The target is HrpB, an ATP-dependent helicase from Methylobacterium, and the sequence used here may cover just one of its domains.

Target sequence: MRDASAQELLLLSALQQCRIELAAARGDEAERAATRRDLEAARHREEALQLELVRERERTEAVRLVLQALLMSLWRFGLRRRLFRSRIARLGRETPDEGPQSARHPVLLAEARRVLGVMVRPDPEA

The starting design is a 64-residue minibinder: SKEGIKKIARLLSKFLRRHADEETAREFERKAARIIENGSDSDKAIISIAQEALDFFDRYHRRR

In silico complex, binder last:
Amino acid sequence: MRDASAQELLLLSALQQCRIELAAARGDEAERAATRRDLEAARHREEALQLELVRERERTEAVRLVLQALLMSLWRFGLRRRLFRSRIARLGRETPDEGPQSARHPVLLAEARRVLGVMVRPDPEA
Amino acid sequence: SKEGIKKIARLLSKFLRRHADEETAREFERKAARIIENGSDSDKAIISIAQEALDFFDRYHRRR
Repeated sequence: MRDASAQELLLLSALQQCRIELAAARGDEAERAATRRDLEAARHREEALQLELVRERERTEAVRLVLQALLMSLWRFGLRRRLFRSRIARLGRETPDEGPQSARHPVLLAEARRVLGVMVRPDPEA
Repeated sequence: SKEGIKKIARLLSKFLRRHADEETAREFERKAARIIENGSDSDKAIISIAQEALDFFDRYHRRR
């Protein structure tokens, strides 16, 4: 047999359980939101690392292009300096000024300068 | 002259030490020395040495 007081206590207990379940669901939603933010941050780090990888490959390619320009400019008396400079200048013009491929520019210039500074040239004092 | 060829080999060896590693540069030096010793045409020797440097460079970077 049920009385009005027992029925009220059952309803109050059920209402409190619903409130507990709603609070738990809101906590789960907050946790899922934090996880999404962590994934987004990880994707940004991955994209940055991928871009830097492309830049490093471009720097290595620039070194290779200098070696190729050297190959095409060498003869028995040393380096054909005007020909070498011309080939390096062309490579510079063909390299984009912006974006990851632009990483070639400083390498082309630095390595070409090292080649020109080390190679023997006619010098009455030398 | 032979001194010019040797200077080119030293340049390329320094290049390989900077952009590859010490072992690659030493292997190149050994091969370049043989080409200089056995070369009968200075221009052909220079071309061979430069090609070897490029081959060593490509081999090193392809393995990475």

The site on the target is a largely hydrophobic helical surface that includes Val63, Leu67, Leu70, Leu71, Val115 and Val118. Charged Arg64, Glu111 and Arg114 sit alongside, as does a loop running from Leu74 to Gly78. The binder faces it with helices 1 and 3. None of these binders has been made or tested, so every structure and outcome below is computed.

## Mutant 1: L12Y/R18Y

Incorporating L12Y/R18Y is predicted to reduce affinity. On helix 1, Leu12 only grazes the target, whereas Tyr12 packs against Leu67 and Leu70 and hydrogen-bonds to the backbone of Leu67 and Leu71. Meanwhile, the binder's Arg18 gives up its salt bridge to Glu111, and Tyr18 finds no lasting partner. New hydrogen bonds evidently don't guarantee a better design, though either swap could be responsible.

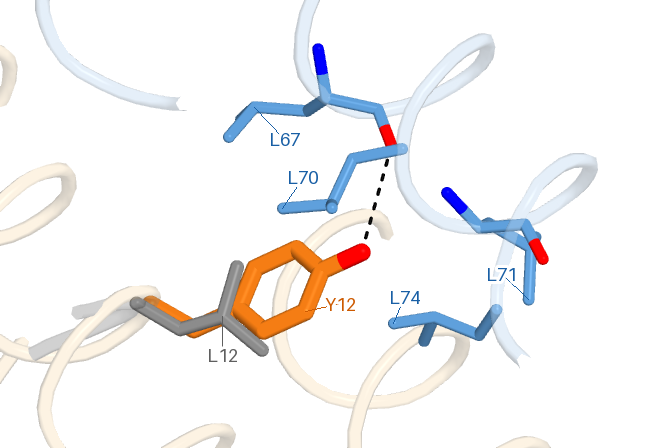
L12Y beside the target's Leu67, Leu70, Leu71 and Leu74, with the old side chain gray, the new one orange and target residues blue. The close-ups each come from a single predicted structure, whose polar contacts are dashed; the text goes by what most predictions agree on, which may be fewer bonds.

## Mutant 2: H61F

With H61F, the modelled complex seems more loosely bound. Near the end of helix 3, histidine and phenylalanine both rest against the target's Thr60, so the contacts don't explain the drop. A polar ring may simply suit this spot better.

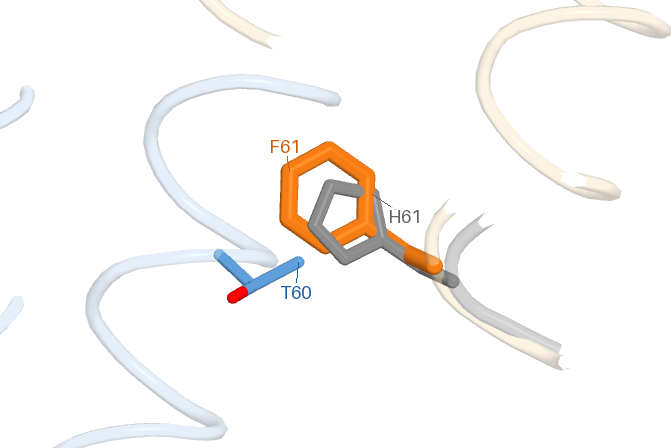
H61F next to the target's Thr60.

## Mutant 3: R18Q/L54V

The predicted interaction between the target and the R18Q/L54V variant suffers badly, leaving no reliable pose. Glutamine cannot reproduce Arg18's salt bridge to the target's Glu111. On helix 3, valine is shorter than Leu54, which reaches the target's Arg64, Leu67 and Gln68. Either loss could matter.

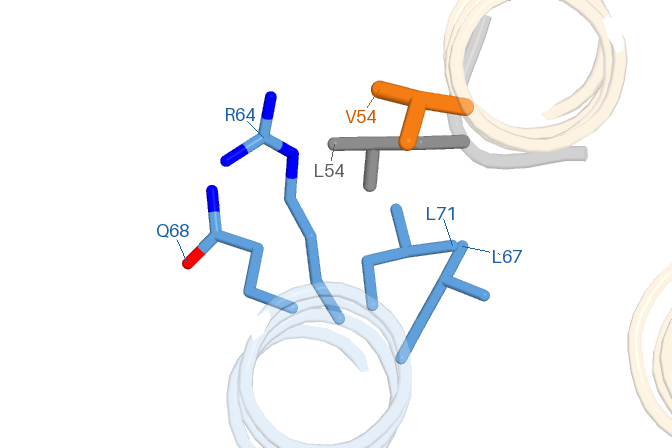
L54V with the target's Arg64, Leu67, Gln68 and Leu71.

## Mutant 4: S42D/D58L

In the models, S42D/D58L appears to compromise binding severely, and the binder can't be placed with confidence. Ser42 only brushes the target's Arg76, but Asp58 forms a salt bridge with its Arg64. Leucine cannot pair with that charge, a plausible cause that this double swap doesn't isolate.

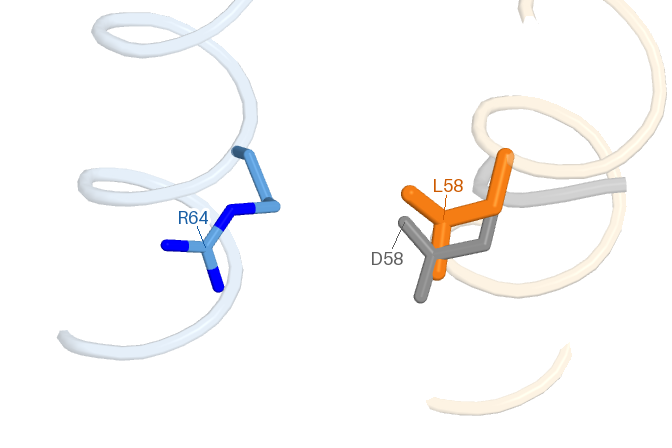
D58L facing the target's Arg64.

## Mutant 5: H19F

Incorporating H19F is expected to reduce affinity sharply, and no trustworthy pose emerges. The binder's His19 lies against the target's Val63 and hydrogen-bonds to Glu111. Phenylalanine keeps a ring but cannot make that bond. Since this swap comes alone, it suggests that the position needs a polar partner for the glutamate.

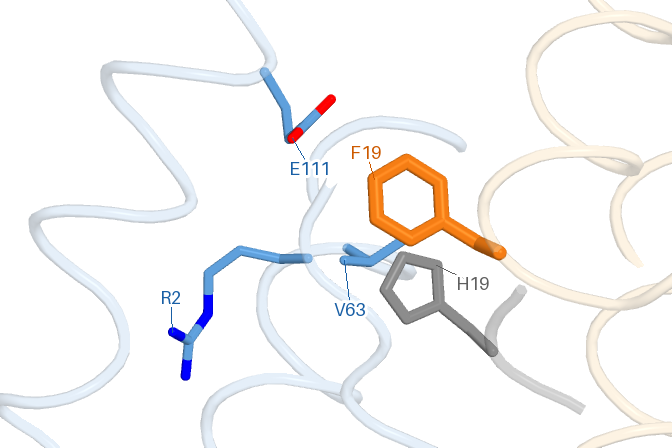
H19F with the target's Arg2, Val63 and Glu111.

## Mutant 6: F15E/Q51L

With F15E/Q51L, the complex seems far more loosely bound in the prediction, and its arrangement is uncertain. The binder's Phe15 sits against the target's Val63, Val66, Leu67 and Glu111, so glutamate would put a negative charge among greasy side chains and beside another acid. That looks more disruptive than replacing Gln51, which touches the target's Leu71, but the effects aren't separated.

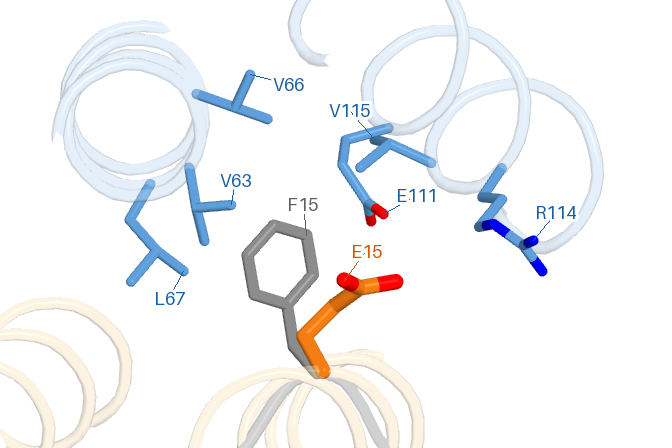
F15E laid onto the earlier design's pose, near the target's Val63, Val66, Leu67 and Glu111.

## Mutant 7: L11E/H19V

The computed interaction with the L11E/H19V variant suffers heavily, with no dependable pose. The binder's Leu11 nestles among the target's Leu70, Val115, Val118 and Met119, an unwelcoming place for a charge. Valine at position 19 also cannot hydrogen-bond to the target's Glu111, so there are two likely causes.

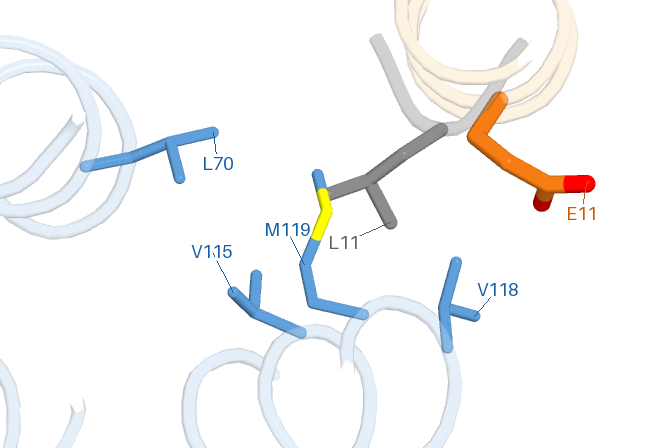
L11E among the target's Leu70, Val115, Val118 and Met119.

## Mutant 8: L11R/L54F

By prediction, L11R/L54F appears to compromise binding greatly, again leaving the pose unresolved. Arginine brings a long, positively charged side chain to the hydrophobic patch that the binder's Leu11 covers. Phenylalanine adds bulk where Leu54 meets the target's Arg64, Leu67 and Gln68, and may share the blame.

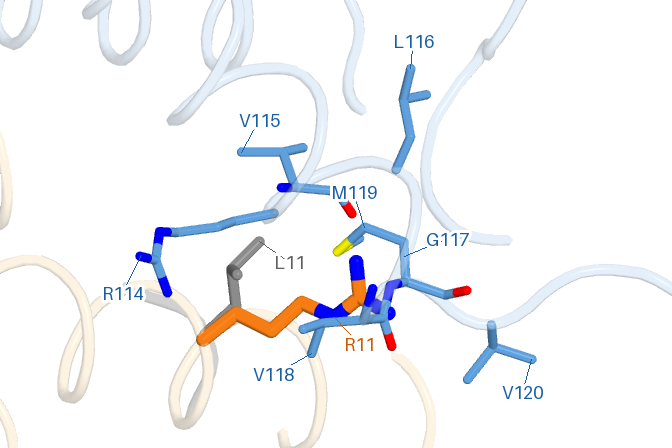
L11R laid onto the earlier design's pose, beside the target's stretch from Arg114 to Val120.

## Mutant 9: L11V/Q51E

Incorporating L11V/Q51E is predicted to lower affinity. The shorter Val11 still meets the target's Val118 and Met119 but no longer reaches Leu70 or Val115. Glu51 only skims the target's Leu71, where glutamine packed. Both swaps thin the contact with hydrophobic surface, which may explain the decline.

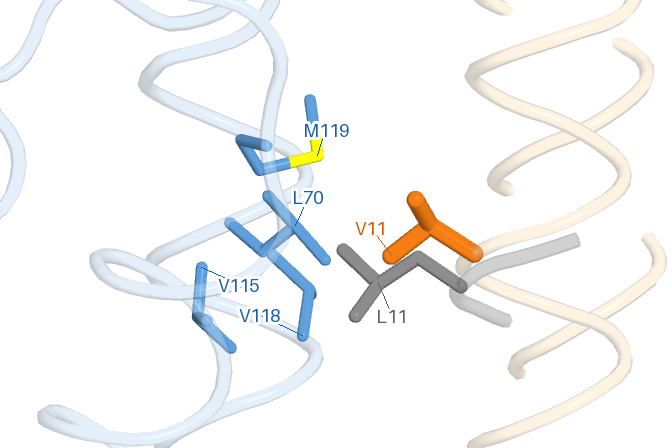
L11V with the target's Leu70, Val115, Val118 and Met119.

## Mutant 10: G4P/S48A

With G4P/S48A, the modelled complex seems more tightly bound, and this becomes the best design so far. Gly4 has no steady contact, while Pro4 lightly touches the target's Arg76 and Phe77. Position 48 makes no lasting contact either way. So little changes at the interface that the gain may be internal: proline can suit a helix's first turn, and alanine favors helices more than serine does.

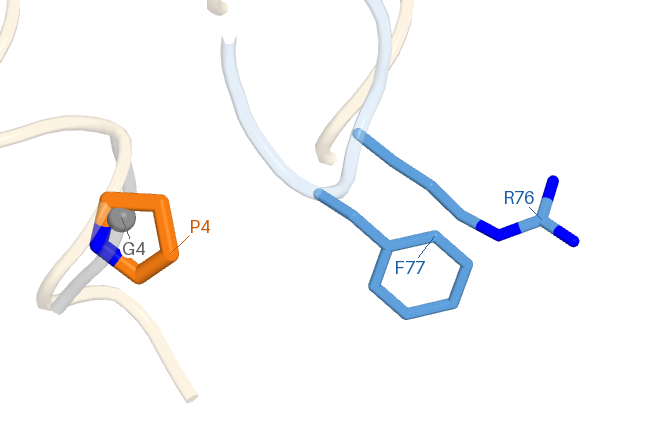
G4P near the target's Arg76 and Phe77.

## Mutant 11: S42P

The predicted interaction between the target and the S42P variant benefits, so this swap is kept too. Early in helix 3, Pro42 packs against the target's Arg76, which serine only brushed. The binder's Pro4 also settles onto Phe77, although its Ile46 loses touch with Arg76. The rigid ring probably gives the arginine's long side chain a better surface to lie on.

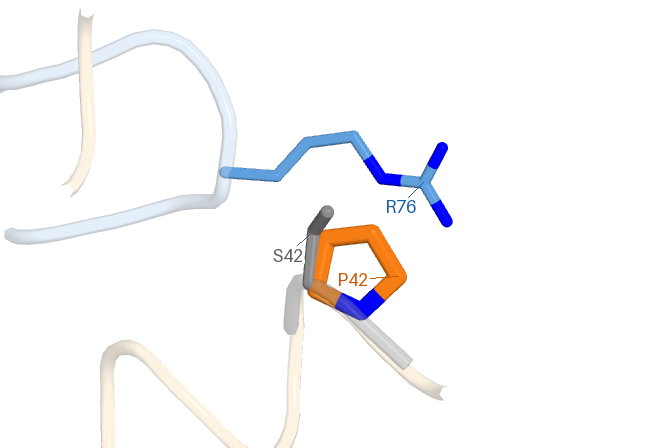
S42P at the target's Arg76, with the old binder laid onto the new pose.

## Mutant 12: H19N/I46V

In the models, H19N/I46V appears to boost binding, and both swaps join the best design so far. Asn19 keeps the hydrogen bond to the target's Glu111 and the contact with Val63, while Val46 still meets Leu74 and Trp75. The pose shifts: the binder's Leu12 gains the target's Leu71, while Leu54 leaves Gln68 and Phe57 leaves Thr60. Smaller side chains may let the binder seat better, though neither swap can be credited alone.

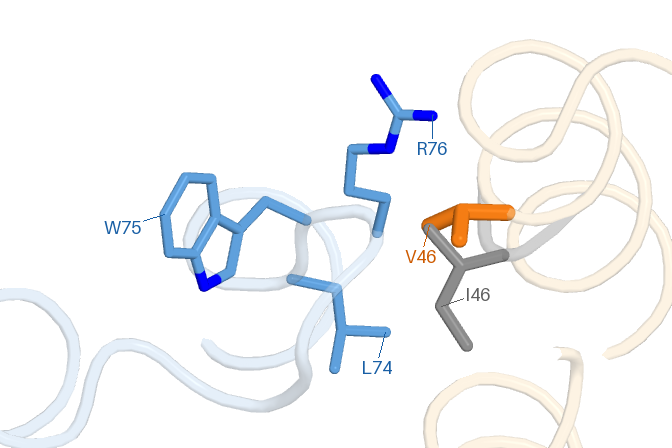
I46V beside the target's Leu74, Trp75 and Arg76.

## Mutant 13: A53L

Incorporating A53L is expected to cut affinity steeply. On helix 3, Ala53 hardly reaches the target's Leu67, and Leu53 packs against it. That apparent gain doesn't account for the outcome. Perhaps the larger side chain crowds the interface or the binder's own core.

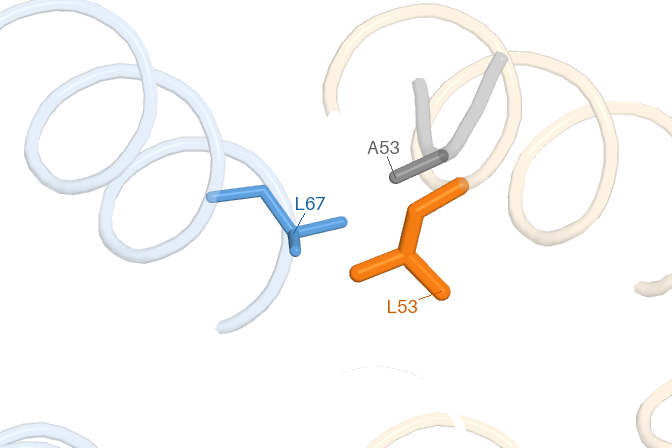
A53L next to the target's Leu67.

## Mutant 14: F15Y/L54F

With F15Y/L54F, the computed complex seems more loosely bound. Tyr15 keeps phenylalanine's contacts, adds the target's Val66 and hydrogen-bonds to the backbone of Val63. Phe54 extends beyond Arg64 to Leu67 and Gln68. However, the binder's Leu11 and Leu12 both lose the target's Leu70, and Leu12 loses Leu71 too. The extra bulk may gain local contacts at the expense of packing elsewhere.

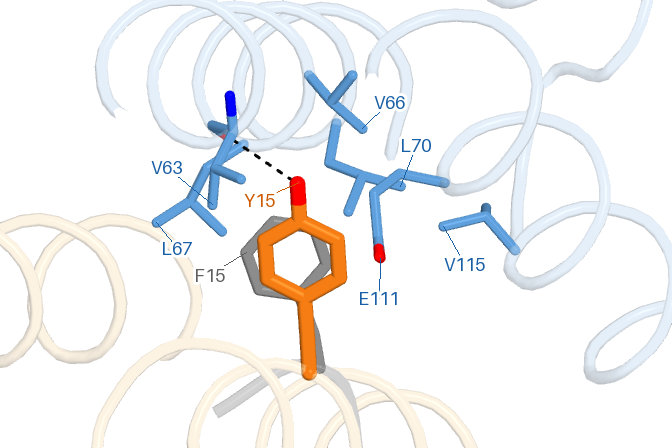
F15Y among the target's Val63, Val66, Leu67, Leu70, Glu111 and Val115.

## Mutant 15: L11M/A50S

The predicted interaction with the L11M/A50S variant is essentially unaffected, and the swaps aren't carried forward. Met11 holds on to the target's Leu70 but loses Val118 and Met119, while Ser50 touches Leu71 just as alanine does. A flexible hydrophobic residue at position 11 and a small one at position 50 seem tolerable, at least together.

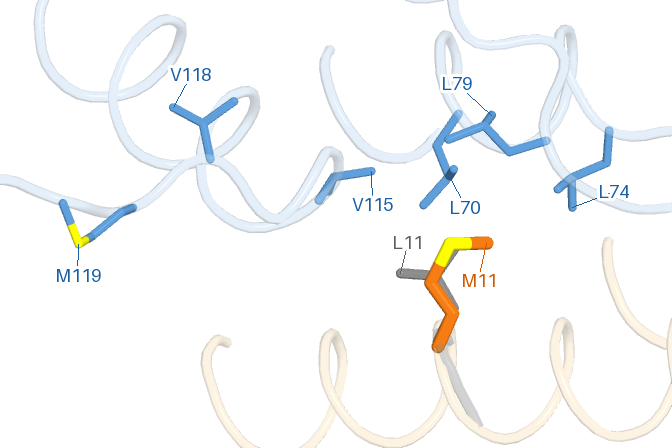
L11M near the target's Leu70, Val115, Val118 and Met119.

## Mutant 16: N19K/D58A

By prediction, N19K/D58A appears to compromise binding drastically, and no convincing pose remains. Alanine removes Asp58's salt bridge to the target's Arg64. Lysine could in principle pair with the target's Glu111, but may be too long for the spot where Asn19 fits beside Val63. Either swap, or both, could be at fault.

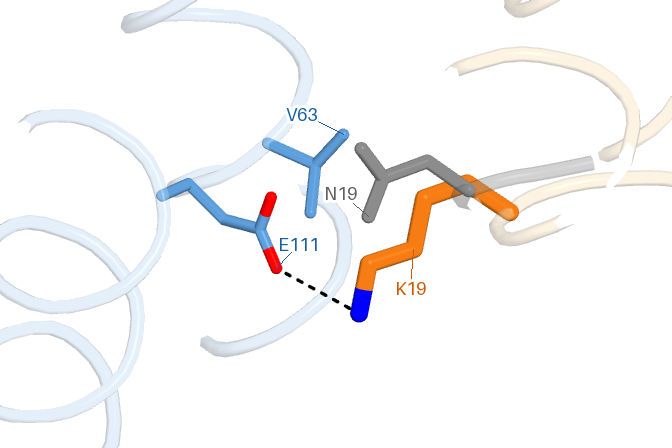
N19K with the target's Val63 and Glu111.

## Mutant 17: R18F

Incorporating R18F is predicted to leave affinity about the same, so the binder keeps its arginine. Arg18 forms a salt bridge with the target's Glu111 but also sits close to the like-charged Arg114. Phe18 packs against both, while the binder's Phe15 loses contact with Glu111. Shedding an attraction and a repulsion together may roughly cancel out.

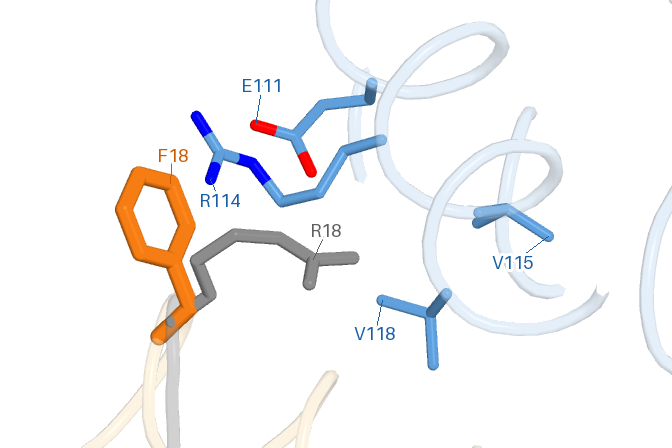
R18F beside the target's Glu111, Arg114, Val115 and Val118.

## What this target wants

The best design overall is mutant 12, which carries G4P/H19N/S42P/I46V/S48A. It has a confidently modelled interface and is predicted to bind far better than the starting design.

Final sequence: SKEPIKKIARLLSKFLRRNADEETAREFERKAARIIENGSDPDKAVIAIAQEALDFFDRYHRRR

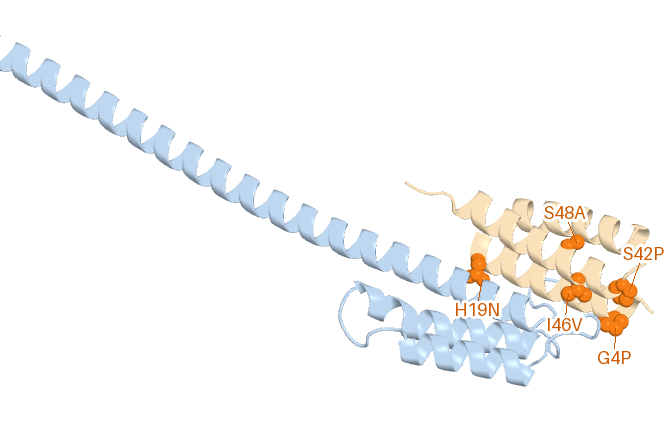
The final complex, with the target pale blue, the binder pale orange and the side chains that differ from the start as orange spheres.

The predictions favor a hydrophobic center of moderate size. The binder's Ile8, Leu11, Leu12 and Phe15 on helix 1, with Val46, Ala50, Leu54 and Phe57 on helix 3, cover the target's helical surface and adjoining loop. Prolines at binder positions 4 and 42 rest against that loop's Phe77 and Arg76, with the clearest evidence for Pro42.

Around this center, the models favor matched polar partners: a compact hydrogen-bond donor at position 19 for the target's Glu111, and aspartates at 43 and 58 for its Arg76 and Arg64. Position 61 does better with histidine than phenylalanine, while position 18 accepts arginine or phenylalanine.

The clearest things to avoid are phenylalanine at position 19 and leucine in place of the small Ala53. Charges at 11 or 15, the loss of Asp58 and larger aromatics at 12, 15 or 54 also look unfavorable, though each appears only in double swaps. On this target, added contacts alone are a poor guide to predicted binding.